# Minibinder variants against a gammaproteobacterial exonuclease

The target was Exonuclease, RNase T and DNA polymerase III, from Gammaproteobacteria.

Target sequence: MKKERAIFPLERITEILTRPDDFQLIERISLTKAEQTWPLQLSSPIGDELPIVFLDTETTGLSEKNDTIIELGMVRSLYSPSQGCIVSILDVINLYEEPTNPLSKFVKRLTGITDEMLHGKFIDDQLVASWLDNDPMIVAHNAQFDRPFFEKRFTKLKNFSWACSANEVDWKTLGFESYKLEHLLLRLGWFYDGHRAVNDCLSMVWLFHLLPESLLNLLSKSKQKTIVVRAFGAPFSVKDSLKERGYRWNTRINKIKNHWYREIPEKELIKEKKYLDRLYNLGSKHAHYEYKNSRNRFKD

Starting binder sequence: SKEEIREMLQDHREIARKIFDKPPKFEELHEEVEEEFDELFKYIDDNEGKPDDEVEEKVDPFMDRVNKLPYYLGKH

Here is the predicted structure of the unmutated complex.
Amino acid sequence: MKKERAIFPLERITEILTRPDDFQLIERISLTKAEQTWPLQLSSPIGDELPIVFLDTETTGLSEKNDTIIELGMVRSLYSPSQGCIVSILDVINLYEEPTNPLSKFVKRLTGITDEMLHGKFIDDQLVASWLDNDPMIVAHNAQFDRPFFEKRFTKLKNFSWACSANEVDWKTLGFESYKLEHLLLRLGWFYDGHRAVNDCLSMVWLFHLLPESLLNLLSKSKQKTIVVRAFGAPFSVKDSLKERGYRWNTRINKIKNHWYREIPEKELIKEKKYLDRLYNLGSKHAHYEYKNSRNRFKD
Amino acid sequence: SKEEIREMLQDHREIARKIFDKPPKFEELHEEVEEEFDELFKYIDDNEGKPDDEVEEKVDPFMDRVNKLPYYLGKH
């Protein structure tokens, strides 16, 4: 993406006043401004507040097995589970870490991070641990990406509750064409500088502040127990049926034999077992069932 | 069988194409991904005589990266 400095077109103010319906105001998220100080109260507390940490990573690549974190953003907040709102932001942090190998051209272009920005940088494990010492719910936009990277780097910081703002909110039903964070904020009239991970975290806070129904969605979905159904023993001939039903192909990465898998609500288990038995001989008995909650979800 | 490995690789190629067809267009990355698919199909063809497990060990890591593309690109 080509870097451009956008200037608000003050010379067009008379035109805007004449035909305001032809224009749309997009405003910078004030939380991301350099002069912003913490803590900041967003809603009135009622006494049921729980800790929540918004988290974002930038990495050297796609896989935690071969790639590492180069930027970690965290925003410590409180939320009210009964009101379904973000109550306050307590503090923010943005940390860099130098990788073993220079960044690829693609990563530099995608993230805006240079090798110079990372030189000599190292994330202090104790600092990160101190930000999570009250057992918060951790929220990431695409937690399936961030959790494996985070836990690979911070091996003592496993078993927290995680939720995914991209996947655990039904953005389509709420009227959005995309779950992409920048798109969601732009549709609501807001922009931010996405070159820093902490700004993605702050934009998530702002998004939930603007749309409390989306936070209620997240909290409700995060509490649902689910089951990962692994269709071991399925013959190749039933591949298309599995794909049509929503199964995905698991590759042999963690010494688990390649197989089709699907995550379902716990209450649908009996129906899924019947489907597998109709699909192949003793299917439900060959399949494995892995129970998931927010503390073990998003790890693979 | 090698036919099954090819079919899975082709399925992943079609998934990647759908991902890259949506804005924003990551054209340079898309070309790199397509080149890797071409190389892996050639690898399968060149190694018909090798055990399926050996061919899978070469192909599977790339298919895993393709499966992670929506999560990675969705952050950006």

All structures and outcomes here were computed rather than measured, with each effect judged by comparing predicted interfaces.

## Round 1: K68R

K68R, in binder helix 3, increased predicted affinity and became the current lead. The lysine had hydrogen-bonded to target S63 and paired with E64, close to the like charge of K65. Arginine instead hydrogen-bonded to the backbone of target L62, Q144 and F145 and lay against S63, F145 and R252. Its guanidinium group can donate several hydrogen bonds at once, which probably outweighed any repulsion from R252.

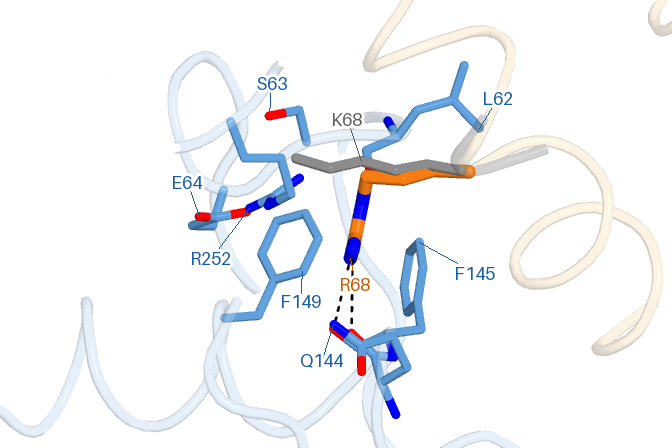
K68R, with the old side chain in gray, the new one in orange, and target residues including L62, Q144 and F145 in blue. These views use one predicted model apiece and draw its polar contacts as dashes; the text counts only contacts that most of the models share.

## Round 2: E4N

E4N, in helix 1, left predicted affinity about the same and was not kept. Glutamate and asparagine both rested against target F236, suggesting that this contact did not need a negative charge.

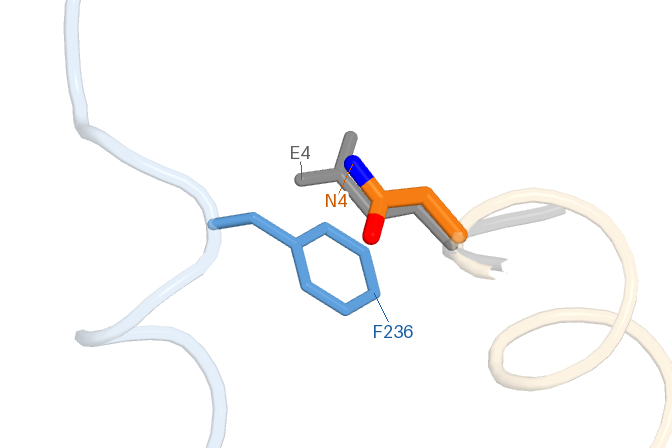
E4N beside target F236.

## Round 3: H76G

H76G, at the binder's C-terminus, was disfavored by the calculation and dropped. Histidine had hydrogen-bonded to target E58 and leaned on L110, whereas glycine only grazed E58, G194 and D200. Binder R68 also lost its bond to the target Q144 backbone. A new contact between binder L73 and target F106 apparently did not make up for these losses.

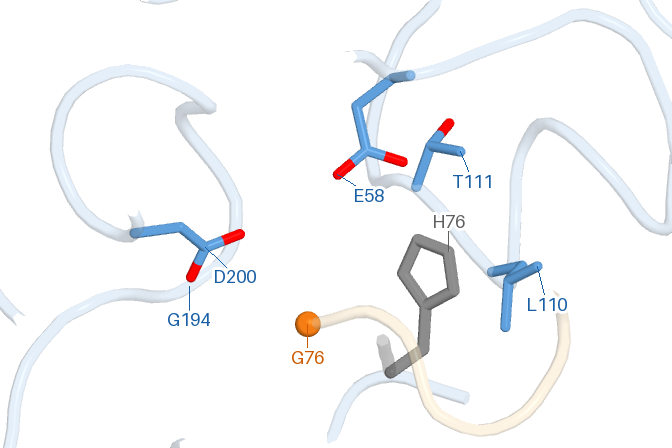
H76G with target E58, L110, G194 and D200.

## Round 4: L29S+R68M

With L29S+R68M, the binder was less likely to bind, by the model, so the current lead stood. Serine 29, in helix 2, still met target F106, as leucine had. Methionine 68 lay against target Q144 and F145 but could not donate arginine's hydrogen bonds. Contacts also shifted elsewhere, with binder F26 leaving target F106 and binder H76 leaving target L110. The missing hydrogen bonds were a plausible cause, but neither edit was tested alone.

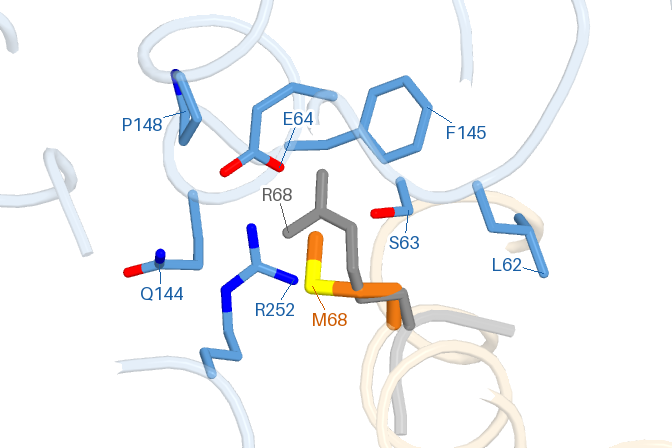
R68M with target L62, S63, Q144 and F145.

## Round 5: F26L+L29S

Predicted affinity was lower for F26L+L29S, and the pair was set aside. F26, in a binder loop, had covered target F106 and L110, while leucine there found no lasting contact. Serine 29 again stayed against target F106. The hydrophobic patch may have needed the reach of an aromatic ring, although the smaller residue at 29 could also have contributed.

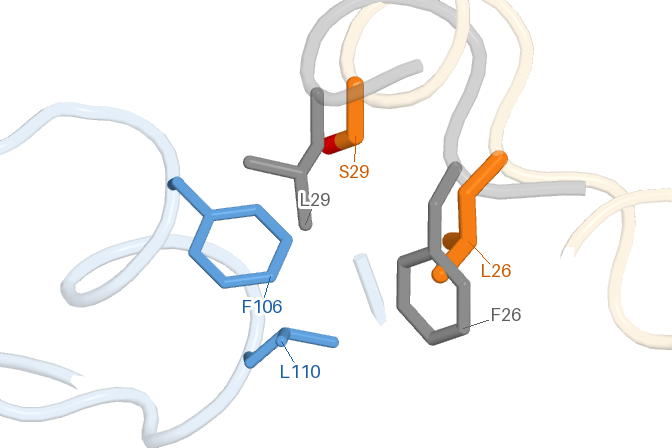
F26L+L29S beside target F106 and L110.

## Round 6: R68Y

R68Y sharply decreased predicted affinity and was discarded. Tyrosine rested only on target Q144, giving up the backbone hydrogen bonds and the packing against target S63, F145 and R252. A rigid ring with one hydroxyl seemed a poor substitute for a flexible side chain able to bridge several backbone carbonyls.

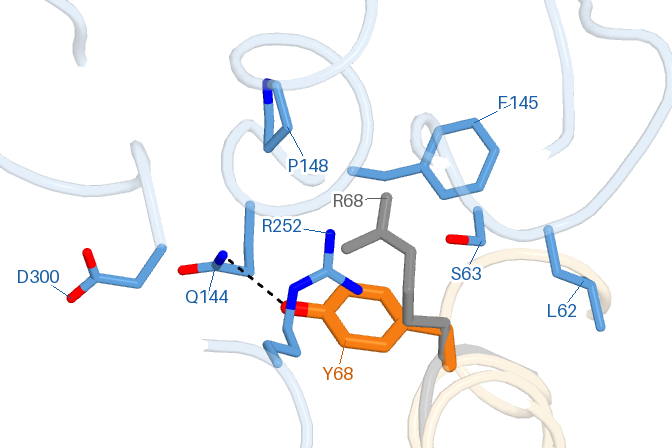
R68Y among target L62, S63, Q144, F145 and R252.

## Round 7: Y71D

The calculation disfavored Y71D, in helix 3, and tyrosine stayed. The ring had lain against target N142, Q144 and F145, and aspartate kept N142 and F145 but lost Q144. The short, charged side chain probably covered this surface less well and was more costly to remove from water.

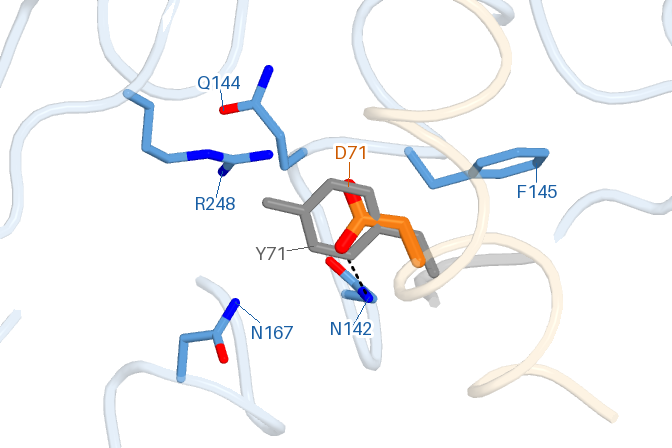
Y71D with target N142, Q144, F145 and R248.

## Round 8: D64Q+R68M+Y72R

D64Q+R68M+Y72R made the binder far less likely to bind, by the model, and none of these helix 3 edits was kept. In the current lead, binder D64 formed a salt bridge with target R252, binder R68 bonded to the target backbone, and binder Y72 sat among target L62, F106, L110 and F145. The variant could not be placed reliably on the target, so its contacts were unknown and the loss could not be assigned to one edit.

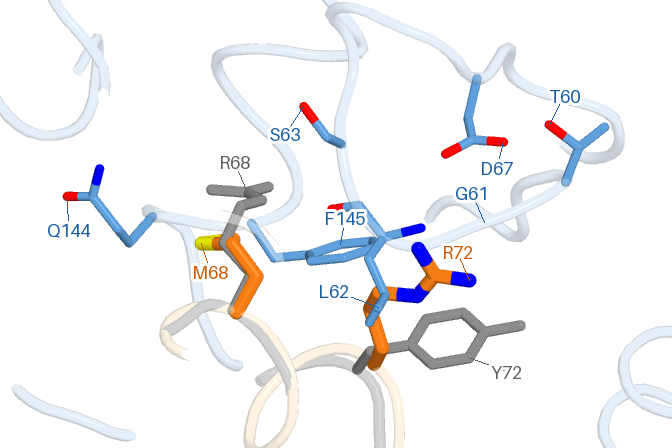
R68M+Y72R, with the variant laid onto the earlier design's pose, near target L62, S63, Q144 and F145.

## Round 9: P23N

P23N, in a binder loop, was favored by the calculation and joined the current lead. Proline had made no consistent contact, whereas asparagine hydrogen-bonded to target K180. An amide oxygen is a good acceptor for lysine, so the added bond was a likely reason, although removing proline may also have relaxed the loop.

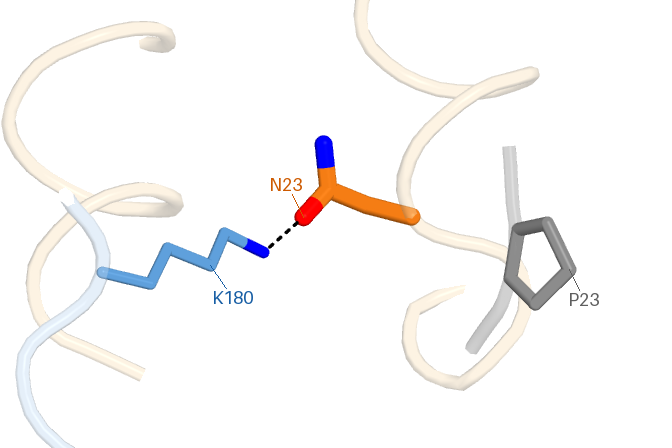
P23N beside target K180.

## Round 10: Y71K

Predicted affinity decreased with Y71K, which was not carried forward. Lysine preserved the main-chain hydrogen bond to target N142 and the packing against Q144 and F145. However, the current lead's tyrosine hydrogen-bonded to target R248, and lysine put a positive charge near that arginine instead. Together with round 7, this suggested that the site suited a neutral aromatic residue better than either charge.

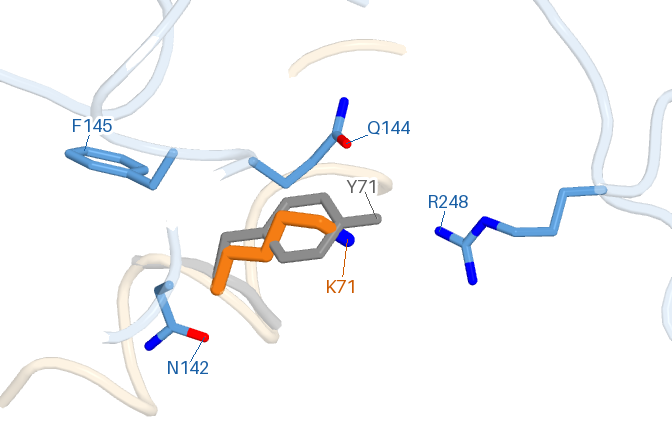
Y71K with target N142, Q144, F145 and R248.

## Round 11: E4N+I15D

E4N+I15D, both in helix 1, gave higher predicted affinity and became the current lead. Residue 4 stayed against target F236. Isoleucine 15 had no regular partner, but aspartate formed a salt bridge with target K243. Binder D11 lost its own bridge to that lysine, and binder Y71 lost its bond to target R248. Because E4N alone had changed little in round 2, I15D was the likelier source of the gain, perhaps as a better placed partner for K243.

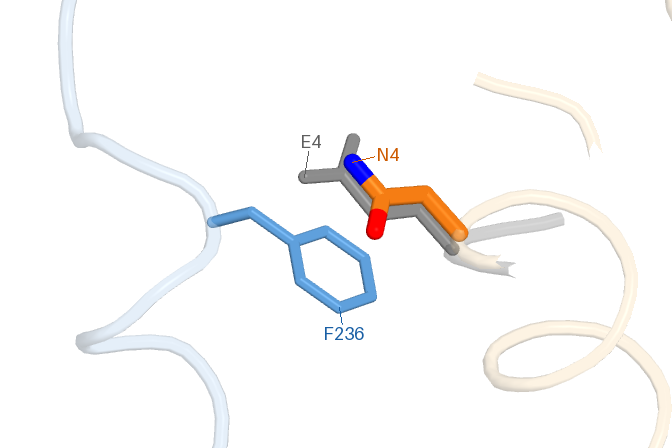
The E4N edit of this pair, beside target F236.

## Round 12: D60N

D60N, in helix 3, was neither favored nor disfavored by the calculation, and the current lead stood. Like aspartate, asparagine sat against target T251 and hydrogen-bonded to N258, so the charge appeared dispensable.

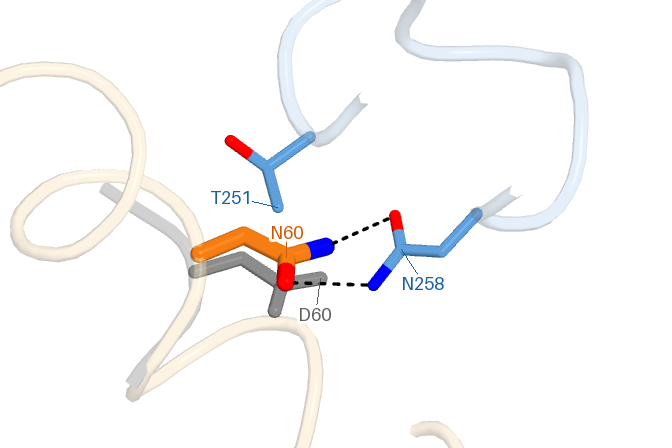
D60N with target T251 and N258.

## Round 13: D60S

Predicted affinity held about level with D60S, which was not adopted. Serine kept the contacts with target T251 and N258, suggesting that various small polar residues could serve here. Hydrogen bonds also appeared from binder E56 to target N258 and from binder Y71 to target R248, without evident benefit.

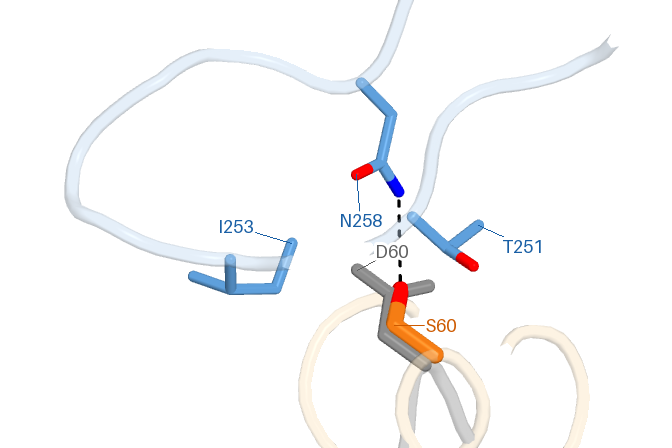
D60S with target T251, I253 and N258.

## Round 14: V33F

V33F, in helix 2, left the binder about as likely to bind, by the model, and valine was retained. Valine had made no sustained contact, and the larger phenylalanine only brushed target L62, probably too lightly to matter.

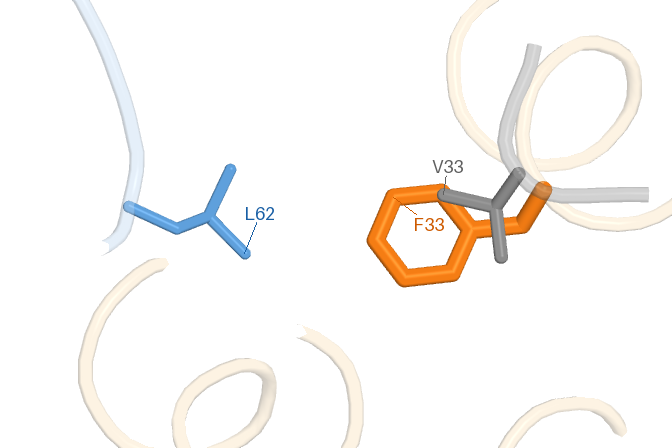
V33F near target L62.

## Round 15: D60N+Y72K+L73V

Predicted affinity increased with D60N+Y72K+L73V, and all three helix 3 edits entered the current lead. Lysine 72 gave up tyrosine's contacts with target F106 and L110, kept those with L62 and F145, and added a salt bridge to E58. Residue 60 kept its partners, and residue 73 still only skimmed target K180.

Elsewhere, binder K25 paired with target E182, and binder E28 and L29 gained packing against target R109 and L62, respectively. Binder K75 lost its bond to the target T57 backbone. Lysine's nonpolar stem and charged tip plausibly suited a hydrophobic site with an acid beside it. D60N alone had been neutral, but the effects of Y72K and L73V were never separated.

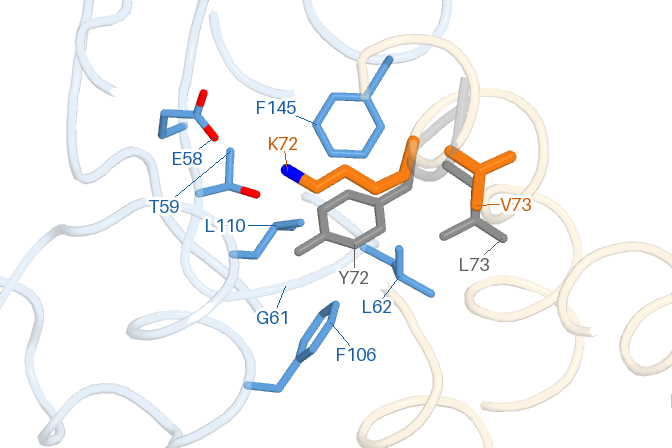
Y72K+L73V with target E58, L62, F106, L110 and F145.

## Round 16: F26S

F26S was strongly disfavored by the calculation and was not kept. Phenylalanine had spanned target F106 and L110, while serine scarcely reached F106. Binder K25 lost its salt bridge to target E182, and binder E28 lost its packing against target F106 and R109. Binder R68 and Y71 gained some packing, apparently too little to compensate. The ring seemed both to cover the hydrophobic patch and to position its neighbors, consistent with round 5.

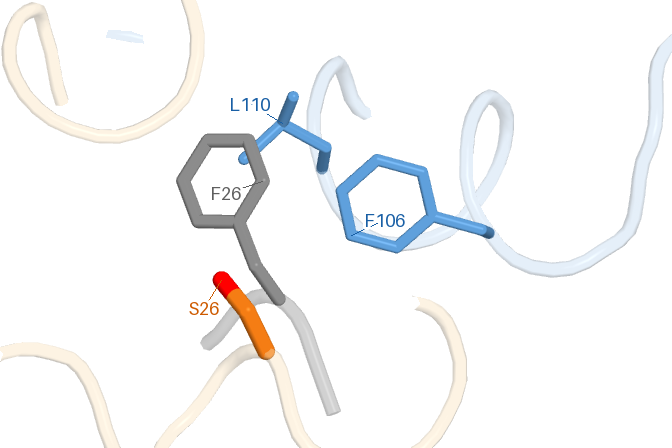
F26S beside target F106 and L110.

## Final design

The best design came from round 15 and carried E4N+I15D+P23N+D60N+R68 in place of the original K68, together with Y72K+L73V. Its predicted affinity was far higher than that of the start, and its interface was modelled with confidence.

Final sequence: SKENIREMLQDHREDARKIFDKNPKFEELHEEVEEEFDELFKYIDDNEGKPDDEVEEKVNPFMDRVNRLPYKVGKH

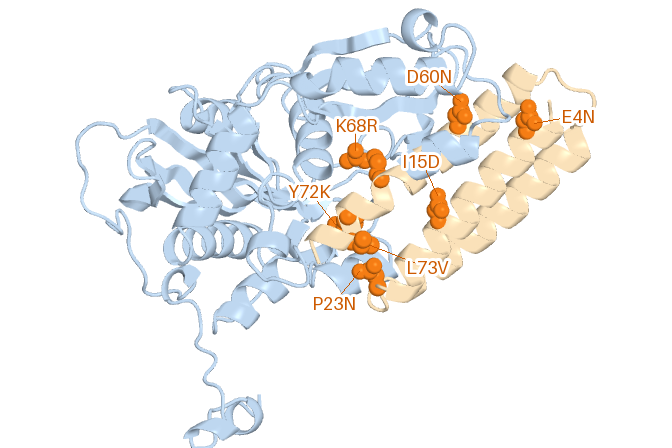
The whole final complex, with the target in pale blue, the binder in pale orange, and side chains that differ from the start as orange spheres.

## What this target wants from a binder

The predictions favored an interface anchored on binder helix 3 and the loop around position 26. The clearest preferences were arginine at 68, bonding to the backbone of target L62, Q144 and F145, and phenylalanine at 26, covering target F106 and L110. Tyrosine was preferred at binder position 71 and histidine at 76. Lysine at 72, reaching target E58, was favored in combination with valine at 73.

Around this core, the predictions favored polar partners for target lysines: asparagine at binder 23 for K180 and, probably, aspartate at binder 15 for K243. Binder positions 4, 33 and 60 tolerated the substitutions tried. Binder M8, against target F236, W249 and W260, and binder K75, paired with target D56 and D146, also sat in the interface but were never varied.

By the model, the changes most worth avoiding were tyrosine at 68, serine at 26 and the combination D64Q+R68M+Y72R. Aspartate or lysine at 71, glycine at 76, and L29S paired with either R68M or F26L were also disfavored.